# Fitting a nanobody to peptidyl-tRNA hydrolase

The surface our nanobody covers is a helical face of peptidyl-tRNA hydrolase from Bacillota, together with a loop near the start of that chain. Every structure and verdict here is computed, and none has been checked by experiment.

The target sequence: MGHKRVCNDDGEGEIAVNEEIVQYYVVNRELSMSPGKLAAQAAHAATLTSVDLLQGDASQFPAPEYLQWFVEWYRGGMKKIVLKGAAGDLEKLVDLGFYPIRDGGLTEIPSGSLTVVSLPPMPKSKARSYVSGLSLC

The starting nanobody: QVQLQESGGGLVQAGGSLRLSCAASGSIASALQLGWYRQAPGKLRELVAAIFINGVTNYADSVKGRFTISRDNAKNTVYLQMNSLKAEDTAVYYCNAFIVRRGPQYDYWGQGTQVTVSS

The two are predicted to dock like this:
Amino acid sequence: MGHKRVCNDDGEGEIAVNEEIVQYYVVNRELSMSPGKLAAQAAHAATLTSVDLLQGDASQFPAPEYLQWFVEWYRGGMKKIVLKGAAGDLEKLVDLGFYPIRDGGLTEIPSGSLTVVSLPPMPKSKARSYVSGLSLC
Amino acid sequence: QVQLQESGGGLVQAGGSLRLSCAASGSIASALQLGWYRQAPGKLRELVAAIFINGVTNYADSVKGRFTISRDNAKNTVYLQMNSLKAEDTAVYYCNAFIVRRGPQYDYWGQGTQVTVSS
């Protein structure tokens, strides 16, 4: 098992970590969203994901490593990667239990549209099993 | 500002037990994570055990079943019970509190306590 360094204080006593922890978002490329709408939808997804993970045993992802990854991710700067996919790609992620945002019909797109799916923070290699083949947004 | 003070380290024979304590000078009730890390000479500091704000715990594979993290909110203290100790558990053990709040400081660390396991 490989360890990666993360500076934690004054550069002293570097902490071993398994690998870089990232949070992926997948945006529905089939919708025309302004930058402001997209930002709001991503912020909604981030809020939902964080609140759910902090529920622990009641979370959609109750395994203890998700909370550890959340802390490691937060400590490491909260790196987010935004990808785009077809509606079918997003629906597959929803079927796996990841966090969908459906628009409430308030603005420029049809009500109930699946706009963004977010994954919880996790090791990049694990996340790639879910998002390989998707393009950067 | 939170200050952490570890105690309970020392020399112990393999197969023995030891209980580490970490007393906090400020509230740790809101810490997202309380944890024990350890660092052996020539190695990076590694997570040993964590207890999260919601009560969930997690352990390094090398200590699962042997170590138990716990907290006593009334004493503002976190513990590490270490059983069935092995030579490879020899390290300096550090208490950590990860507290998210406004400002740049999230991590709080104690000075460390030495644990030495002899065969």
């Amino acid at each position: 098992m490989g360890h990666k360094r993360v500076c934690n204080d004054d550069g002293e006593g570097e902490i071993a970590v398994n690998e870089e922890i990232v949070q992926y978002y997948v945006v529905n490329r089939e919708l025309s969203m302004s930058p402001g709408k997209l930002a709001a939808q991503a912020a909604h997804a981030a809020t939902l994901t964080s609140v759910d993970l902090l529920q622990g045993d009641a979370s959609q992802f109750p395994a203890p490593e998700y909370l550890q990854w959340f802390v490691e991710w937060y400590r490491g700067g909260m790196k987010k990667i935004v990808l785009k996919g077809a509606a079918g790609d997003l629906e597959k992620l929803v079927d796996l239990g990841f966090y969908p945002i459906r628009d409430g019909g308030l603005t420029e797109i049809p009500s109930g549209s699946l706009t963004v799916v977010s994954l919880p923070p996790m090791p990049k290699s694990k996340a790639r099993s879910y998002v390989s083949g998707l393009s950067l947004c | 500002q939170v200050q952490l003070q570890e105690s309970g380290g020392g020399l112990v024979q393999a197969g023995g037990s030891l209980r580490l304590s970490c007393a906090a000078s400020g509230s740790i009730a809101s810490a997202l994570q309380l944890g024990w890390y350890r660092q052996a000479p020539g190695k990076l500091r590694e997570l040993v055990a964590a207890i999260f704000i919601n009560g969930v715990t997690n352990y390094a594979d090398s200590v699962k079943g042997r170590f138990t993290i716990s907290r006593d909110n009334a004493k503002n203290t976190v513990y590490l019970q270490m059983n069935s100790l092995k030579a490879e558990d020899t390290a300096v053990y550090y208490c950590n509190a990860f507290i998210v709040r406004r400002g740049p400081q999230y991590d709080y660390w104690g000075q460390g306590t030495q644990v030495t396991v002899s065969s």

Residues are numbered sequentially along each chain, without an antibody scheme. At the start, binder F52 and F98 rest on the target helix that carries L67, Q68, V71, Y74 and R75, while the framework meets the loop around target I15. A script picks the substitutions, and each round is judged against the baseline, the best design so far.

## Round 1: P104->R

Does P104->R leave the predicted affinity intact? No, it actually rises sharply, and this variant becomes the baseline.

Neither residue at this CDR3 position holds a steady contact with the target. Next door, however, binder Q105 now lies against target Y74 and hydrogen-bonds to its backbone, while binder Y106 leaves Y74 and binder L32 leaves target F70. Removing proline's backbone constraint may let the loop settle differently.

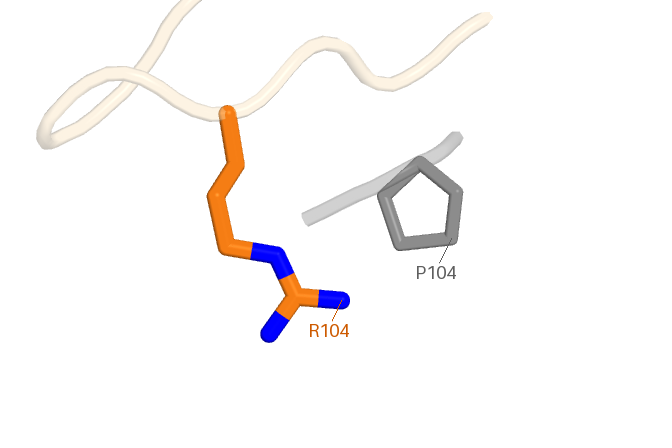
P104->R, with the old binder laid onto the new pose and no target residue near enough to draw; close-ups show old side chains in gray, new in orange and target residues in blue. The close-ups each come from a single predicted structure, whose polar contacts are dashed; the description keeps to bonds found in a majority of the models.

## Round 2: Q33->E

Suppose someone claims that Q33->E makes a better binder. Do we agree? We disagree; it is predicted to bind worse.

In CDR1, glutamate keeps glutamine's contact with target V71 and adds a salt bridge to target R75. That looks attractive, so the contacts do not explain the decline. Perhaps stripping water from the charge costs more than the pairing repays here.

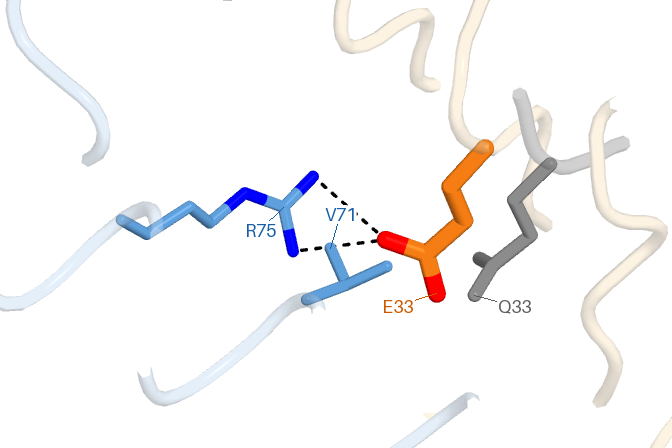
Q33->E beside target V71 and R75.

## Round 3: F52->W + N58->D

Should we consider F52->W + N58->D a downgrade? Yes, a large one in the prediction, with no dependable binding arrangement.

In the baseline's CDR2, F52 sits against target L67, Q68 and V71, and N58 touches target P64 and hydrogen-bonds to Q68. Tryptophan may be too bulky, and aspartate lacks asparagine's hydrogen-bond donor. We cannot separate their effects.

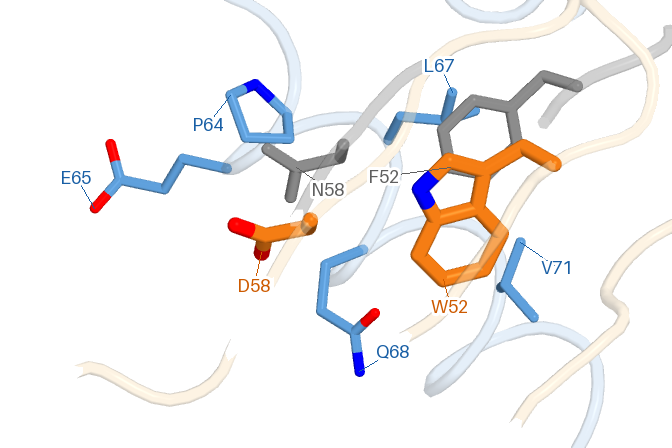
F52->W + N58->D near target P64, E65, L67, Q68 and V71.

## Round 4: L32->N + F52->M + D107->Y

Is it correct that L32->N + F52->M + D107->Y outperforms the baseline? It is not; the variant is predicted to do far worse, and its placement is uncertain.

Binder L32, which touches target V71, turns polar. The ring at 52 becomes a flexible chain, and CDR3 loses the acid at 107 that pairs with target R75. Any of these could be responsible.

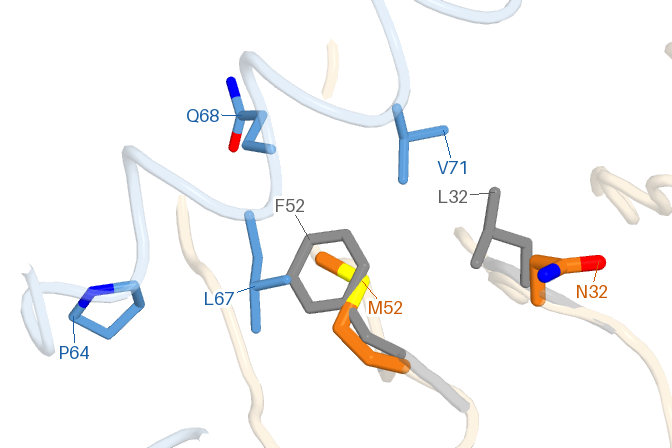
L32->N + F52->M laid onto the earlier pose, with target P64, L67, Q68 and V71.

## Round 5: F52->V + F98->D

Does affinity survive F52->V + F98->D? No, predicted affinity drops steeply, and no reliable complex emerges.

In the baseline, F98 of CDR3 covers target V71, Y74 and R75. Aspartate could in principle pair with the arginine, but offers little to the nonpolar surface around it. With valine also shortening position 52, much of the helix probably loses its cover.

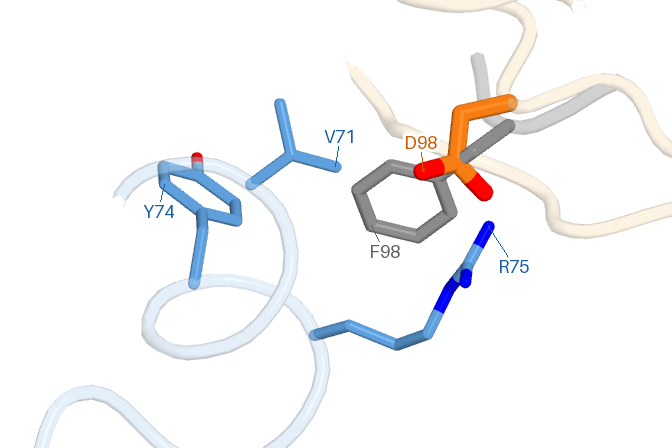
F98->D laid onto the earlier pose, with target V71, Y74 and R75.

## Round 6: F52->Y + D107->G

Would you agree that F52->Y + D107->G makes a better binder? The prediction disagrees: it binds far worse, with no trustworthy position on the target.

Tyrosine adds only a hydroxyl to the ring facing target L67, Q68 and V71. Glycine removes the charge that pairs with target R75 and may loosen CDR3. The second change looks more drastic, but neither is tested alone.

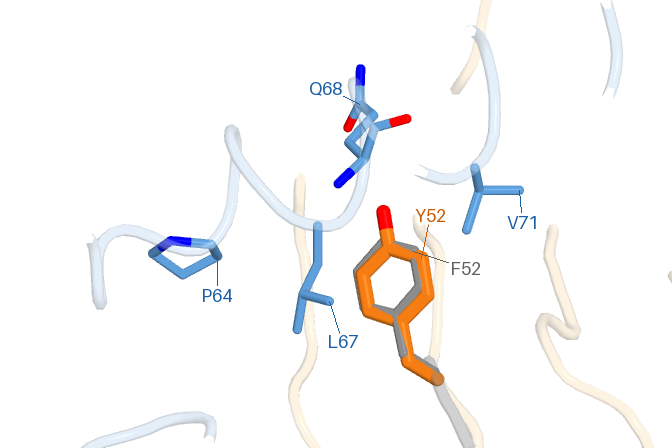
F52->Y laid onto the earlier pose, with target P64, L67, Q68 and V71.

## Round 7: L32->V + Q33->Y + F98->V

Is L32->V + Q33->Y + F98->V a step down? Yes, a large predicted one, and how it would dock is unclear.

All three original residues touch target V71. Two shrink while the third gains a bulky ring, so the fit around that valine plausibly suffers.

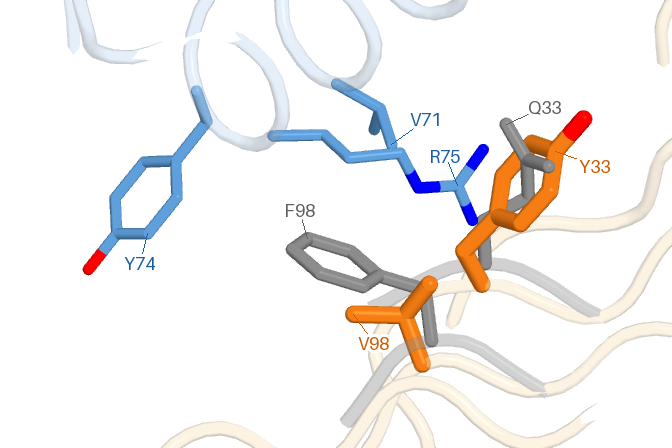
Q33->Y + F98->V laid onto the earlier pose, with target V71, Y74 and R75.

## Round 8: Q33->E + N58->W + Y108->H

Can we say that Q33->E + N58->W + Y108->H outperforms the baseline? We can; it is predicted to bind better, and all three substitutions carry forward.

Binder E33 again touches target V71 and pairs with R75. W58 gives up asparagine's hydrogen bond and lays its broad ring against target P64 and Q68. Position 108 has no steady contact before or after. In the framework, Y37 trades its hydrogen bond to target R75 for contact with I15, and L47 leaves target Q68.

Since Q33->E alone does worse, its companions presumably make the difference, with tryptophan the more obvious candidate.

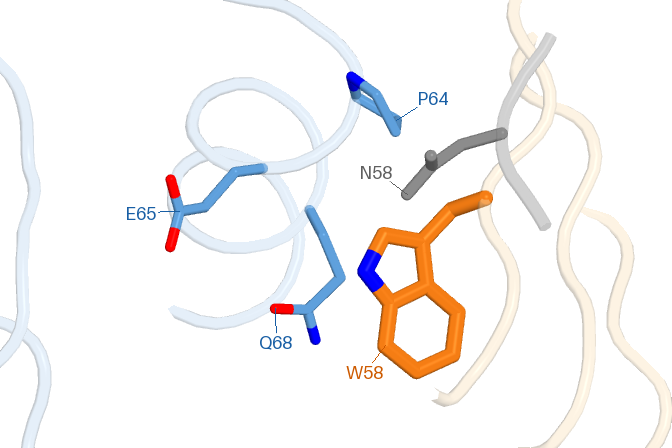
N58->W beside target P64, E65 and Q68.

## Round 9: F98->P

Does F98->P preserve affinity? No, the computed affinity falls a long way, and the binder finds no convincing seat.

Here position 98 changes alone. Proline removes the aromatic ring covering target V71, Y74 and R75, and it also constrains the backbone. Lost packing, a distorted CDR3 or both could account for the result.

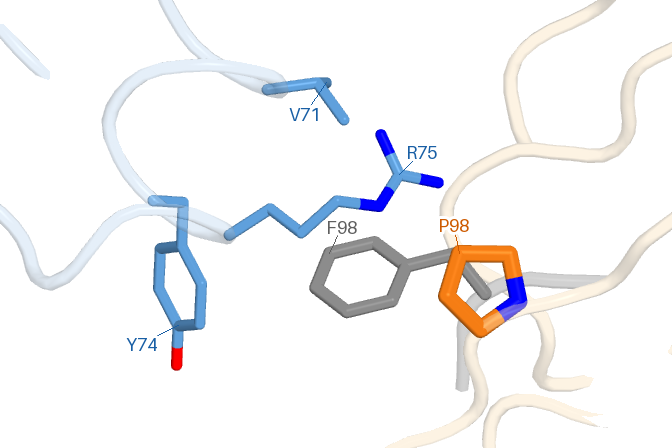
F98->P laid onto the earlier pose, with target V71, Y74 and R75.

## Round 10: E33->L + F52->Y

Someone proposes that E33->L + F52->Y improves the binder. Agree or disagree? Disagree; it is expected to bind worse.

Leucine still touches target V71 but cannot pair with R75. Tyrosine keeps phenylalanine's partners, so it can fit at 52. Binder Y37 swings from target I15 back to R75, F98 loses target V71, and framework L44 and W109 pick up target H3 and V6. The missing salt bridge is a plausible cost, though it is not isolated.

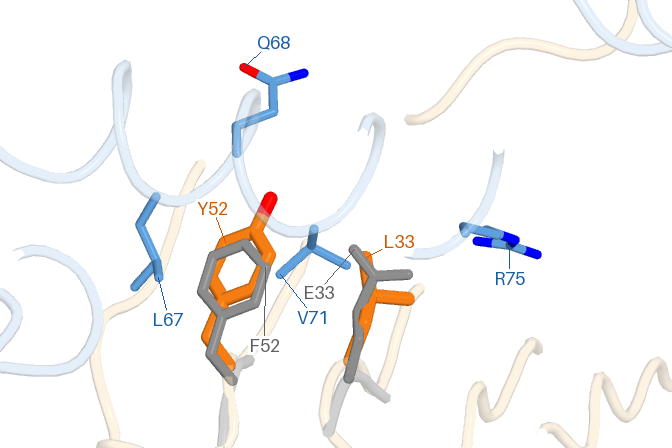
E33->L + F52->Y with target L67, Q68, V71 and R75.

## Round 11: V56->T

Should V56->T count as a downgrade? No, it is essentially a lateral move in the prediction, and the baseline keeps valine.

Threonine has nearly valine's shape, with a hydroxyl replacing a methyl. It stays against target P64 and L67 and loses A63. This CDR2 position seems to tolerate some polarity.

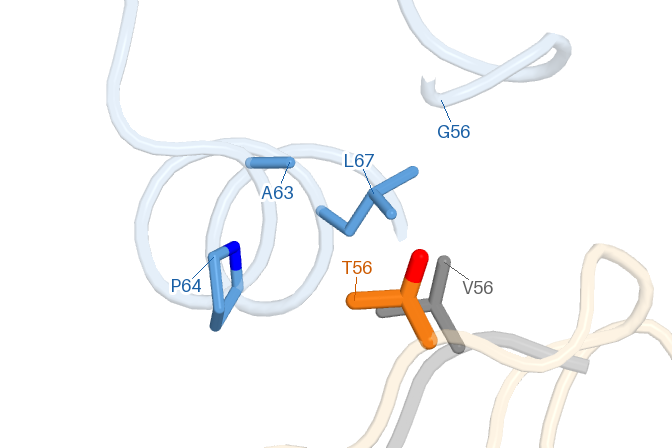
V56->T near target G56, A63, P64 and L67.

## Round 12: E33->V + N54->P

Does E33->V + N54->P beat the baseline? No, it is predicted to fall far behind.

Valine keeps target V71 but loses the salt bridge to R75. In CDR2, proline exchanges a hydrogen bond to the backbone of target L54 for packing against target L54, Q55 and G56. Binder V56 also reaches target G56, while binder Y37 and F98 lose target I15 and V71, respectively. The new packing apparently cannot make up for the losses.

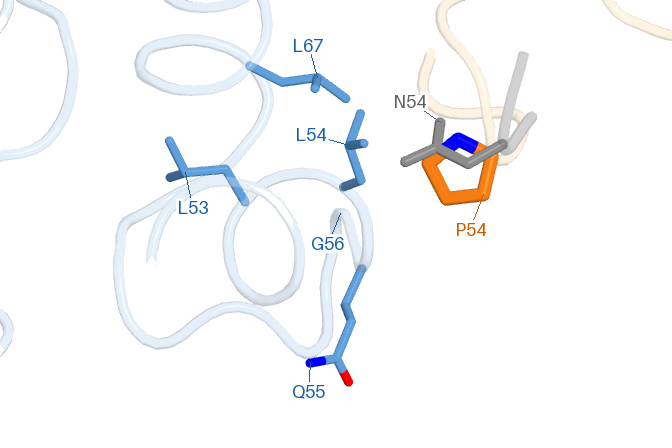
N54->P near target L53, L54, Q55, G56 and L67.

## Round 13: E33->Y

Is affinity intact after E33->Y? No, predicted affinity drops sharply.

Tyrosine still touches target V71, but the salt bridge to R75 is gone. This single substitution shows that glutamate is much preferred to tyrosine in this baseline, whether through charge, size or both. Remember that uncharged glutamine does better than glutamate in round 2, so the surroundings seem to matter.

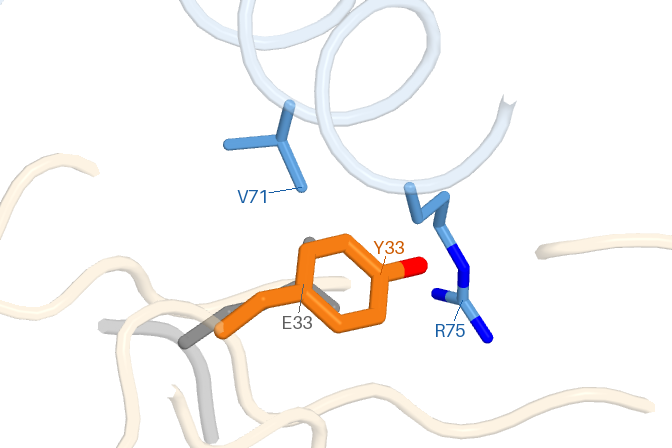
E33->Y beside target V71 and R75.

## Round 14: W58->P + D107->Q

Take the claim that W58->P + D107->Q binds better. Does it hold? No, the variant is modelled as far worse, with no credible docking.

Proline removes the broad ring lying on target P64 and Q68 and may distort the binder's strand. Glutamine cannot replace aspartate's charge opposite target R75. Either loss could matter.

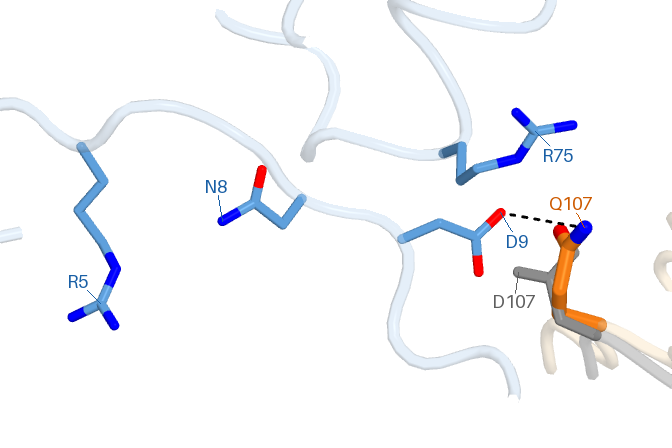
D107->Q near target R5, N8, D9 and R75.

## Round 15: E33->Y + T57->M + F98->Y

Is E33->Y + T57->M + F98->Y a downgrade? Yes, a large one by prediction.

Position 33 again loses its pairing with target R75. Binder residue 57 only grazes target P64 either way, and Y98 keeps target Y74 and R75 but loses V71. E33->Y is very costly alone, so we learn little about the other two.

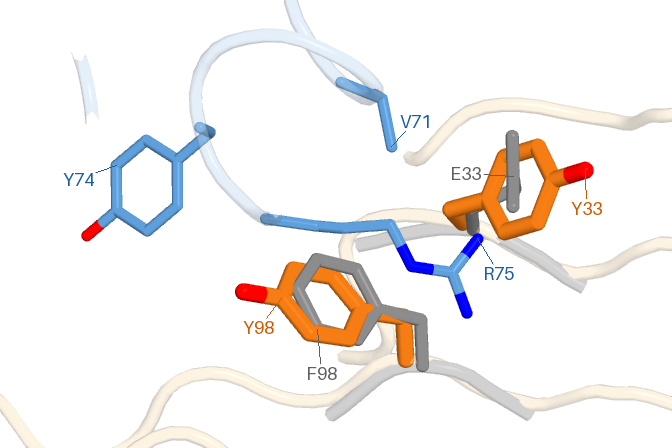
E33->Y + F98->Y with target V71, Y74 and R75.

## Round 16: E33->M + F52->S

Is it fair to say that E33->M + F52->S outperforms the baseline? No, it is predicted to underperform by a wide margin.

Methionine reaches target L67 and V71 but forms no salt bridge. Serine retains only L67 of the ring's partners. The binder shifts: its L32 meets target L54, its Y37 hydrogen-bonds to target R75, and its V56 moves from target P64 to G56. It may be sliding into the space the ring leaves.

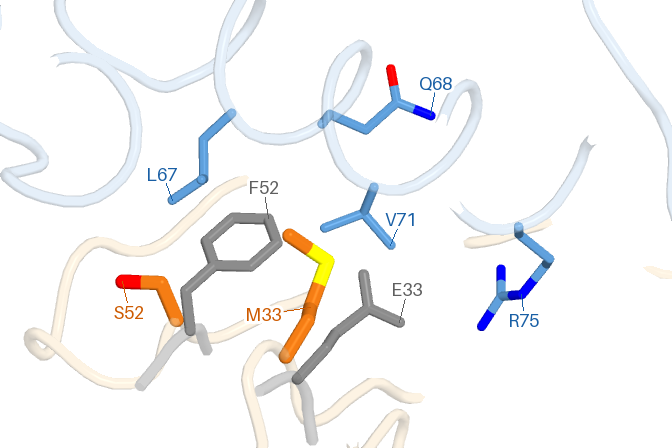
E33->M + F52->S with target L67, Q68, V71 and R75.

## Round 17: R102->G + R104->E

Does R102->G + R104->E leave affinity intact? No, predicted affinity actually increases, and both substitutions are kept.

Neither CDR3 position touches the target steadily, before or after, so direct contacts give no explanation. A less positive loop may suit the target's nearby K4, R5 and R75, or glycine may ease the turn. The result also suggests that round 1 owes more to losing proline than to gaining arginine.

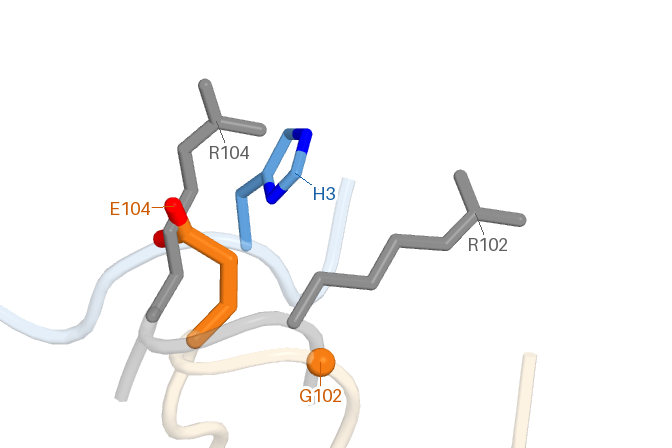
R102->G + R104->E near target H3.

## What the predictions favor

The best design comes from round 17. It carries Q33->E + N58->W + R102->G + P104->E + Y108->H and is predicted to bind far better than the start, with a confidently modelled interface.

Its sequence: QVQLQESGGGLVQAGGSLRLSCAASGSIASALELGWYRQAPGKLRELVAAIFINGVTWYADSVKGRFTISRDNAKNTVYLQMNSLKAEDTAVYYCNAFIVRGGEQYDHWGQGTQVTVSS

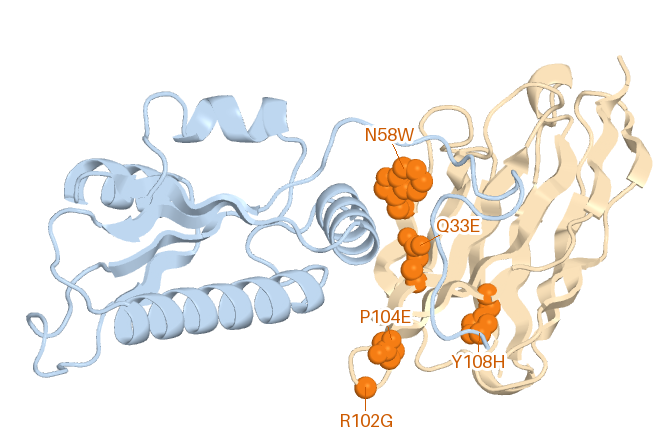
The final complex, with the target in pale blue, the binder in pale orange and side chains that differ from the start as orange spheres.

So what does this target want? The predictions favor aromatic cover along its helix: binder F52 over L67, Q68 and V71, binder F98 over V71, Y74 and R75, and binder W58 over P64, E65 and Q68. Target R75 is met by the binder's acidic E33 and D107 and a hydrogen bond from N96, although E33 appears useful only in the right company.

At the margins, the favored design keeps binder N54 bonded to the target backbone, binder V100 and Q105 against target Y74, and the framework along target E14 to A16. Binder position 56 accepts valine or threonine, and the CDR3 tip does best with G102 and E104.

The clearest things to avoid are proline at binder positions 98 and 104 and tyrosine at 33. Replacing F52 or D107 also always accompanies a predicted decline, but those positions change only alongside others, so their individual importance remains an inference.